Student: The target is a bacterial Knr4/Smi1-like domain-containing protein: MSIVERIKKIEELDTNLKGGASEEQIIRAEKRLELKFPEEYKDYVKEFGAISFLGNEWTGLNVDGYLNVVNMTEEERALNEFFPKKYFVIENIGVDRMLVISDEKGKIYTIQYDKKELICNSLSEYLDICLEEN

The starting nanobody is: QVQLQESGGGLVQPGGSLRLSCAASGFSISYYIMSWVRQAPGEGREWVSSIYGKLNATWYADSVKGRFTIARDNVKNTLYLLMDSLKSDDTAVYYCAKQRSPSRPDDYDYWGQGTQVTVSS

Structure prediction before any mutation:
């Protein structure tokens, strides 16, 4: 099942009022961040823009403010000298500088100050974590 | 309907121990950042500790590190605060709180009524 189809089934899903991001918006974001988004992240933002659900708020595109992935990633790159190149923010946890970030292959990490830990290997697996699926 | 009910407070001597409980209903505590926040008489609220089940992460205020342990039981849907080596400065009403959004620190949408902890000799 695609990540898009899985997200559509989430109870109490909130989606971006402006809808999904265009291909042009994705290409501009990749250029601005100097990276390539993983396919699942592109599929997700194309369909939804950004989502929140069950206490999670994912970054996205076609959204203003702190949930915009370019805004969030650029701000965190500036604030943390240890923020690695070619990573982008999936979610700001909001406690003690902890972030959930992704590399270009879609592997998902936490970063907190200079500590980075792999937590799963795809956005789909991060969705499993967010849904507490055993 | 979301509800949070704290219990386990009481009067203890300095150096003593207490375990606070927070029974949650209407939502699963494993989905949210759950926190203990305390308020001493005449003071503002002070964050004590948080737990985020999705990432197996725990956080502590510097004033309680090494003395307090936050824990949860998903089967009972209950949050705990294990307090050891209590000091008079720990005297406060202790609240259990649910974070409304993980991206916004200190943005709690539901609170319990609190349980009093008093540390006096």
């Amino acid at each position: 099942m695609s990540i898009v189809e899985r997200i559509k089934k989430i109870e109490e899903l909130d989606t971006n009022l402006k809808g999904g991001a265009s291909e042009e918006q994705i290409i501009r974001a990749e250029k601005r961040l100097e990276l390539k988004f993983p396919e699942e992240y592109k599929d997700y933002v194309k369909e939804f823009g950004a989502i929140s659900f069950l206490g999670n708020e994912w970054t996205g595109l076609n959204v203003d403010g702190y949930l915009n992935v370019v805004n969030m990633t650029e701000e965190e790159r500036a604030l943390n000298e240890f923020f690695p190149k070619k990573y982008f923010v999936i979610e700001n946890i909001g406690v003690d500088r902890m972030l959930v970030i992704s590399d270009e292959k879609g592997k998902i990490y936490t970063i907190q100050y200079d500590k980075k830990e792999l937590i799963c290997n795809s956005l789909s697996e991060y969705l499993d974590i967010c849904l507490e699926e055993n | 309907q979301v509800q949070l009910q704290e219990s386990g407070g009481g009067l203890v001597q300095p150096g003593g121990s207490l375990r606070l409980s927070c029974a949650a209903s209407g939502f699963s505590i494993s989905y949210y950042i759950m926190s203990w926040v305390r308020q001493a008489p005449g003071e503002g609220r002070e964050w004590v500790s948080s737990i985020y089940g999705k990432l197996n992460a725990t956080w502590y205020a510097d004033s309680v590190k090494g003395r307090f342990t936050i824990a949860r039981d998903n089967v009972k849907n209950t949050l705990y605060l294990l307090m050891d080596s209590l000091k008079s400065d720990d005297t406060a009403v202790y609240y259990c709180a649910k974070q409304r959004s993980p991206s916004r620190p200190d943005d709690y949408d539901y609170w319990g009524q609190g349980t009093q902890v008093t540390v006096s000799s």

All structures and binding changes discussed here are computational predictions, not measurements.

What does Ser103Arg in the binder's CDR3 do, numbering each chain sequentially?

Tutor: Predicted affinity rises, and this mutant becomes the incumbent. Serine hydrogen-bonds to target Glu57 and the Asn92 backbone, whereas arginine only grazes target Glu57 and Tyr66. Binder Ser101 and Pro102 also lose contacts, so the contacts don't explain the gain.

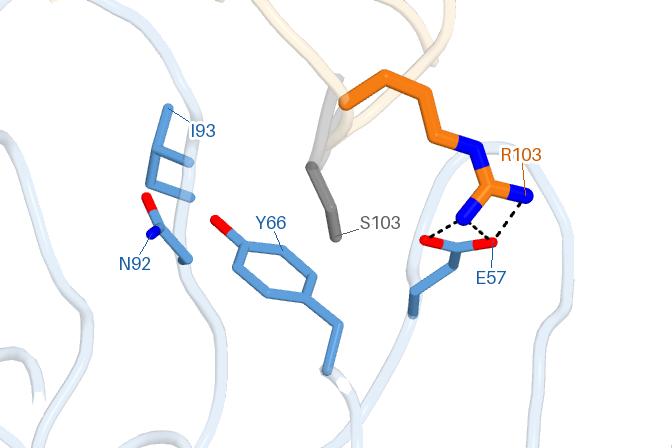
Ser103Arg is shown with the old side chain gray, the new one orange, and target residues including Glu57, Tyr66 and Asn92 blue. Throughout, dashed lines are the polar contacts of just the one model drawn; the text follows the consensus of the predictions, so the two can differ.

Student: What about Lys54Arg in CDR2 with Ser101His in CDR3?

Tutor: The pair is disfavored by the calculation. Arginine keeps lysine's hydrogen bonds to the target backbone at Leu54 and Cys130 but loses the one to Asn56, while histidine settles against target Glu57. The lost bond may matter, though neither mutation is tested alone.

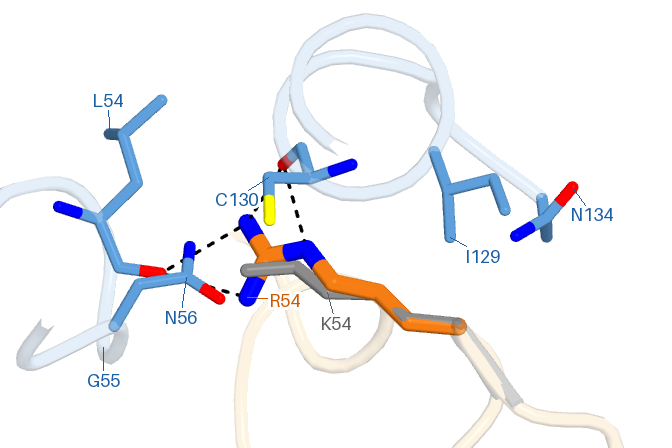
Lys54Arg is shown with target Leu54, Asn56, Ile129 and Cys130.

Student: And Tyr52Lys in CDR2?

Tutor: Predicted affinity falls sharply. Tyrosine hydrogen-bonds to target Asn56 and rests against Ile93, two jobs that a flexible, charged lysine probably combines poorly. The mutant cannot be placed reliably on the target.

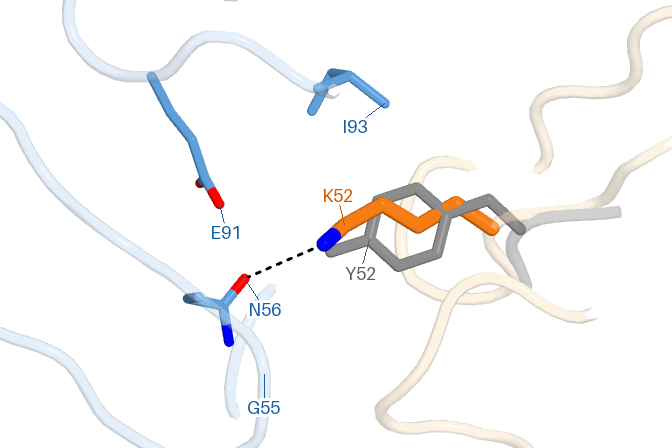
Tyr52Lys appears with target Asn56, Glu91 and Ile93.

Student: How does Tyr31Phe in CDR1 fare?

Tutor: It is predicted to be tolerated, without clear gain, so the incumbent stays. Phenylalanine retains the contacts with target Leu54, Leu131 and Glu132 and adds Glu133, while binder Ala57 loses touch with target Met98. The hydroxyl looks dispensable.

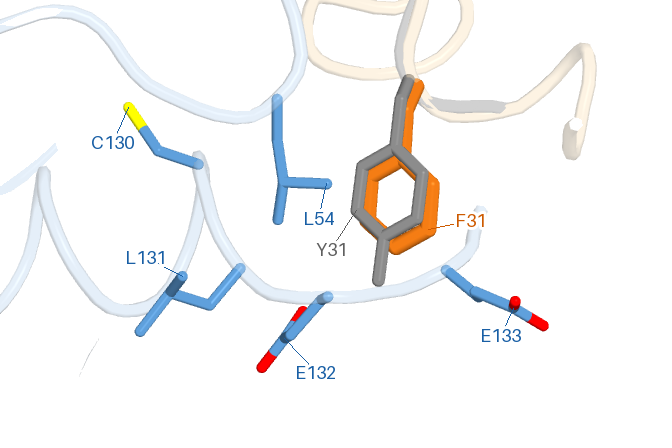
Tyr31Phe is drawn with target Leu54, Leu131, Glu132 and Glu133.

Student: What happens with Tyr52Thr?

Tutor: It is strongly disfavored by the calculation, and no trustworthy complex emerges. Threonine has a hydroxyl, but is probably too short to span target Asn56 and Ile93 as tyrosine does.

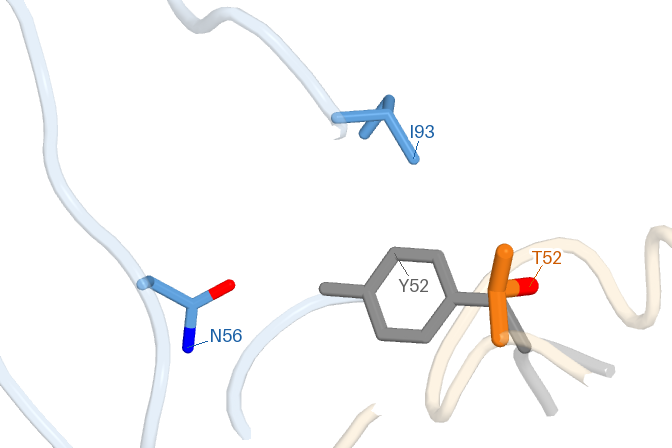
Tyr52Thr is shown with target Asn56 and Ile93.

Student: And Tyr31Gly?

Tutor: It underperforms in silico. Glycine merely brushes target Leu54 and gives up Leu131 and Glu132, although binder Ser101 regains its hydrogen bond to target Glu57. This partly nonpolar patch seems to need a side chain to cover it.

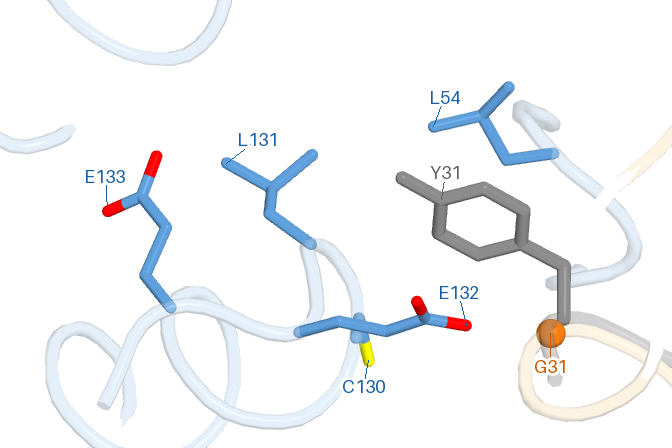
Tyr31Gly appears with target Leu54, Leu131 and Glu132.

Student: What does Leu55Tyr in CDR2 do?

Tutor: It is predicted to be very damaging. Leucine makes a hydrophobic contact with target Ile93, and with tyrosine there is no credible binding arrangement. The larger, more polar side chain may not fit.

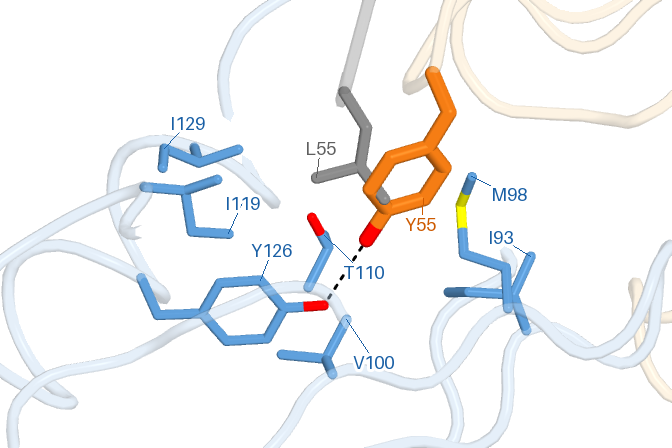
Leu55Tyr is drawn with target Ile93, Met98, Val100 and Tyr126.

Student: Suppose Tyr31His is combined with Arg103Lys?

Tutor: The predicted effect is negative. Histidine keeps target Leu54 and Glu132 but loses Leu131, while lysine leans on target Tyr66, and binder Ser101 and Pro102 recover contacts. Poorer hydrophobic coverage at position 31 could outweigh those gains, but either mutation may be responsible.

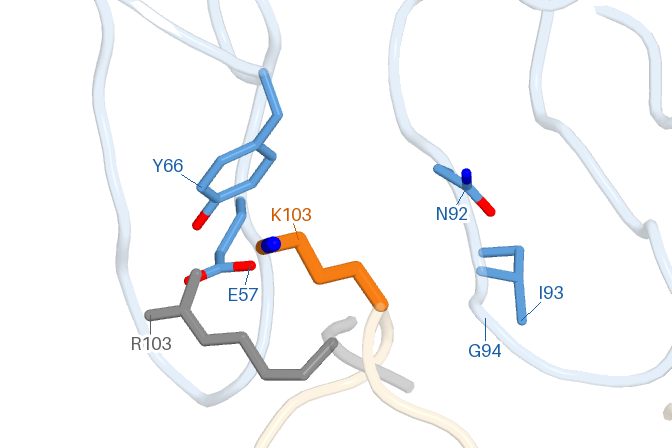
Arg103Lys is shown with target Glu57 and Tyr66.

Student: How about Tyr52Asn?

Tutor: Predicted affinity falls steeply, and the binder's placement becomes uncertain. Asparagine can form hydrogen bonds, but presumably lacks the reach and ring surface that tyrosine offers target Asn56 and Ile93.

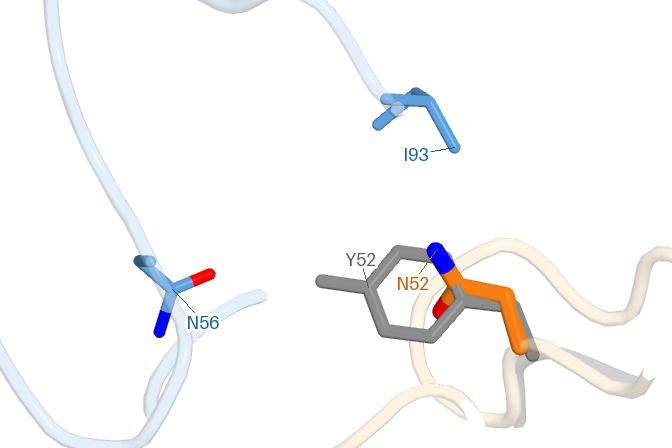
Tyr52Asn appears with target Asn56 and Ile93.

Student: And Pro102Leu in CDR3?

Tutor: It underperforms badly in silico. Proline hardly meets target Glu57, whereas leucine lies against target Glu91 and Ile93, so the contacts don't account for the loss. An altered loop shape is one possibility.

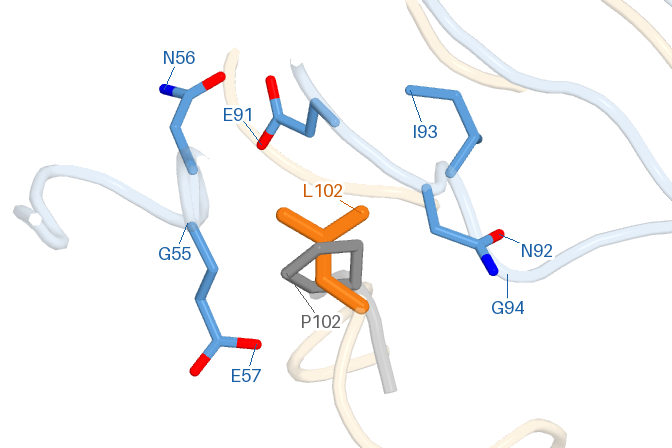
Pro102Leu is drawn with target Glu57, Glu91 and Ile93.

Student: What about Lys54Ser with Ala57Ile, both in CDR2?

Tutor: The predicted effect is strongly negative, with no dependable structure to inspect. Serine is probably too short for lysine's hydrogen bonds to target Leu54, Asn56 and Cys130. Isoleucine may crowd target Met98, which alanine already touches. The two effects cannot be separated.

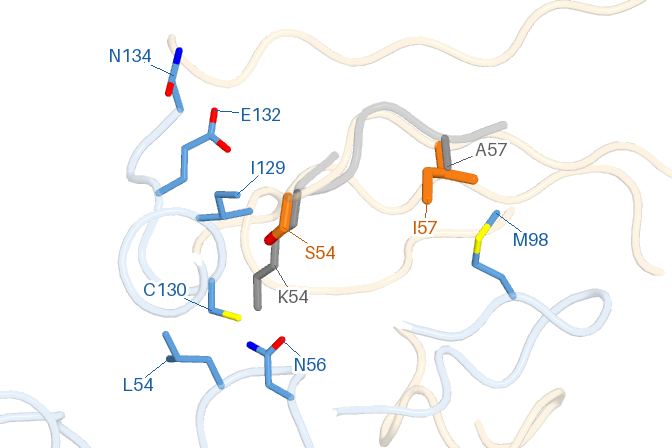
Lys54Ser and Ala57Ile are shown with target Leu54, Asn56, Met98 and Cys130.

Student: And Tyr32Ile with Ile33Tyr in CDR1?

Tutor: That swap is heavily disfavored by the calculation. In the incumbent, Tyr32 covers target Leu54 and Gly55, and binder Ile33 meets target Ile93 and Val95. The mutant finds no convincing fit, suggesting that shape matters at one or both positions.

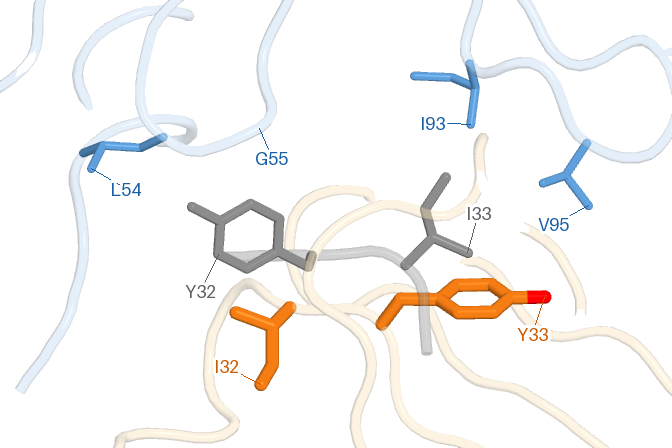
Tyr32Ile and Ile33Tyr appear with target Leu54, Gly55, Ile93 and Val95.

Student: What does Gly53Leu in CDR2 do?

Tutor: Predicted affinity is essentially unchanged. Neither residue keeps a lasting contact with the target, so the added bulk apparently goes unused. The incumbent still carries only Ser103Arg.

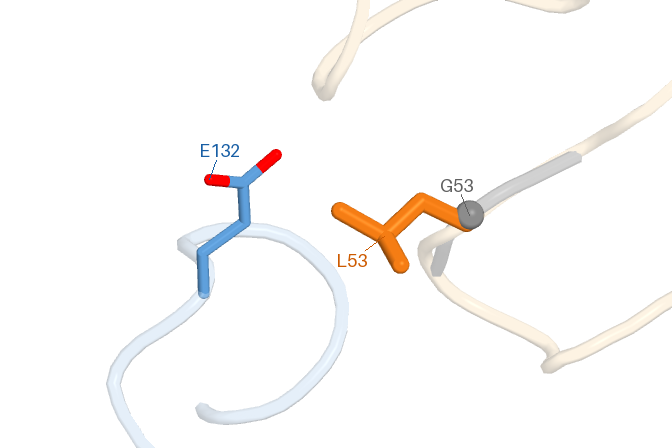
Gly53Leu is drawn with target Glu132.

Student: How about Tyr31Met with Pro102Phe?

Tutor: The pair is predicted to be advantageous, and both mutations join the incumbent. Methionine keeps target Leu131 and Glu132 and trades Leu54 for Glu133. Where proline skimmed target Glu57, phenylalanine rests against target Glu12.

Nearby, binder Gln99 now touches target Gly55, binder Ser101 forms a backbone-to-backbone hydrogen bond with that glycine, and binder Arg100 gains a salt bridge with target Glu57. CDR3 may be settling into a more complementary shape, but neither mutation can take the credit alone.

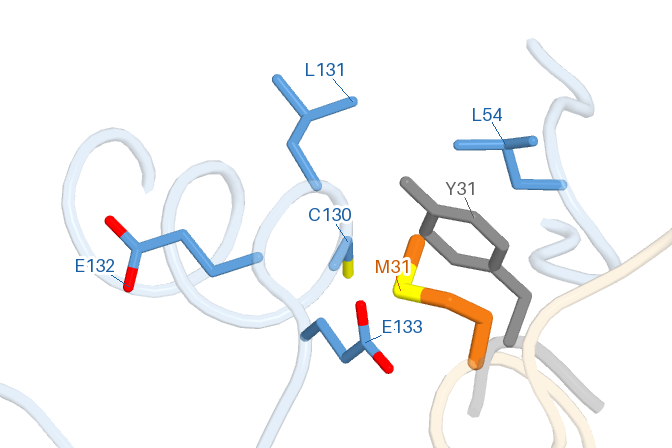
Tyr31Met is shown with target Leu54, Leu131, Glu132 and Glu133.

Student: And Leu55Tyr with Arg103Phe?

Tutor: Predicted affinity falls far below the incumbent's, and the complex cannot be modelled with confidence. In this incumbent, Arg103 forms a salt bridge with target Glu57 and lies against Leu67, and phenylalanine cannot supply that charge. Leu55Tyr, beside target Ile93, was already very damaging alone in the earlier prediction, so the share due to Arg103Phe is unclear.

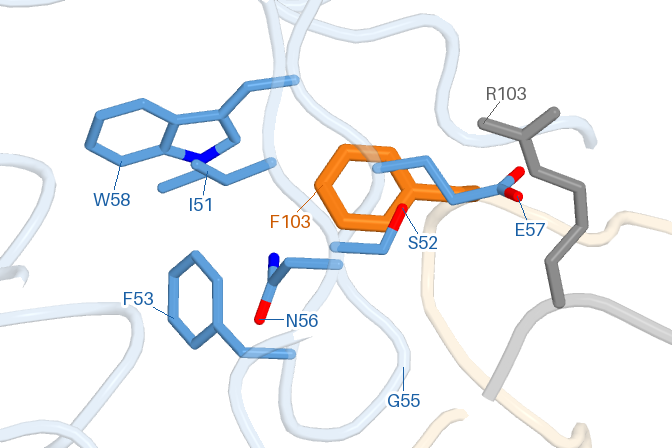
Arg103Phe, overlaid on the incumbent's pose, appears with target Gly55, Asn56 and Glu57.

Student: Which design comes out best overall?

Tutor: The one carrying Tyr31Met, Pro102Phe and Ser103Arg: QVQLQESGGGLVQPGGSLRLSCAASGFSISMYIMSWVRQAPGEGREWVSSIYGKLNATWYADSVKGRFTIARDNVKNTLYLLMDSLKSDDTAVYYCAKQRSFRRPDDYDYWGQGTQVTVSS

It greatly outperforms the starting nanobody in silico, though confidence in its modelled interface is moderate.

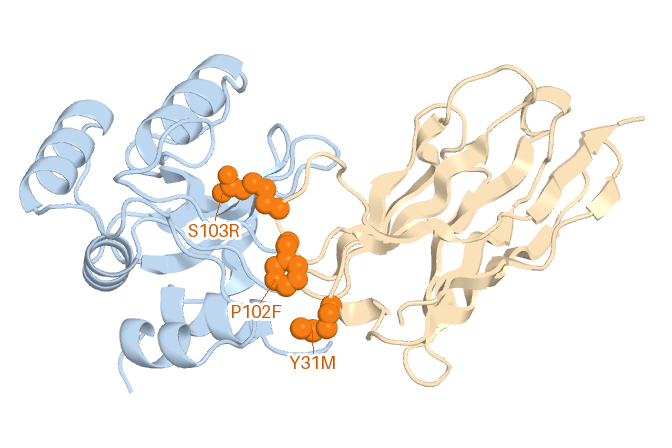
The whole final complex shows the target in pale blue, the binder in pale orange, and the side chains that differ from the start as orange spheres.

Student: So what does this target want from a binder?

Tutor: The predictions favor preserving CDR2: a tyrosine at 52 to join target Asn56 and Ile93, a leucine at 55 against Ile93, and probably a lysine at 54 to donate hydrogen bonds. Around these, binder Tyr32 covers target Leu54 and Gly55, while binder Ile33 and the untested Trp59 offer nonpolar surface to target Val95.

At binder position 31, they favor a sizeable, mostly hydrophobic side chain, with no need for a hydroxyl. In CDR3, the favored design has arginines at 100 and 103 paired with target Glu57, plus Phe102, which is supported only alongside Met31.

They argue against lysine or small polar residues at binder position 52, tyrosine at 55, glycine at 31, leucine at 102, and swapping the residues at 32 and 33.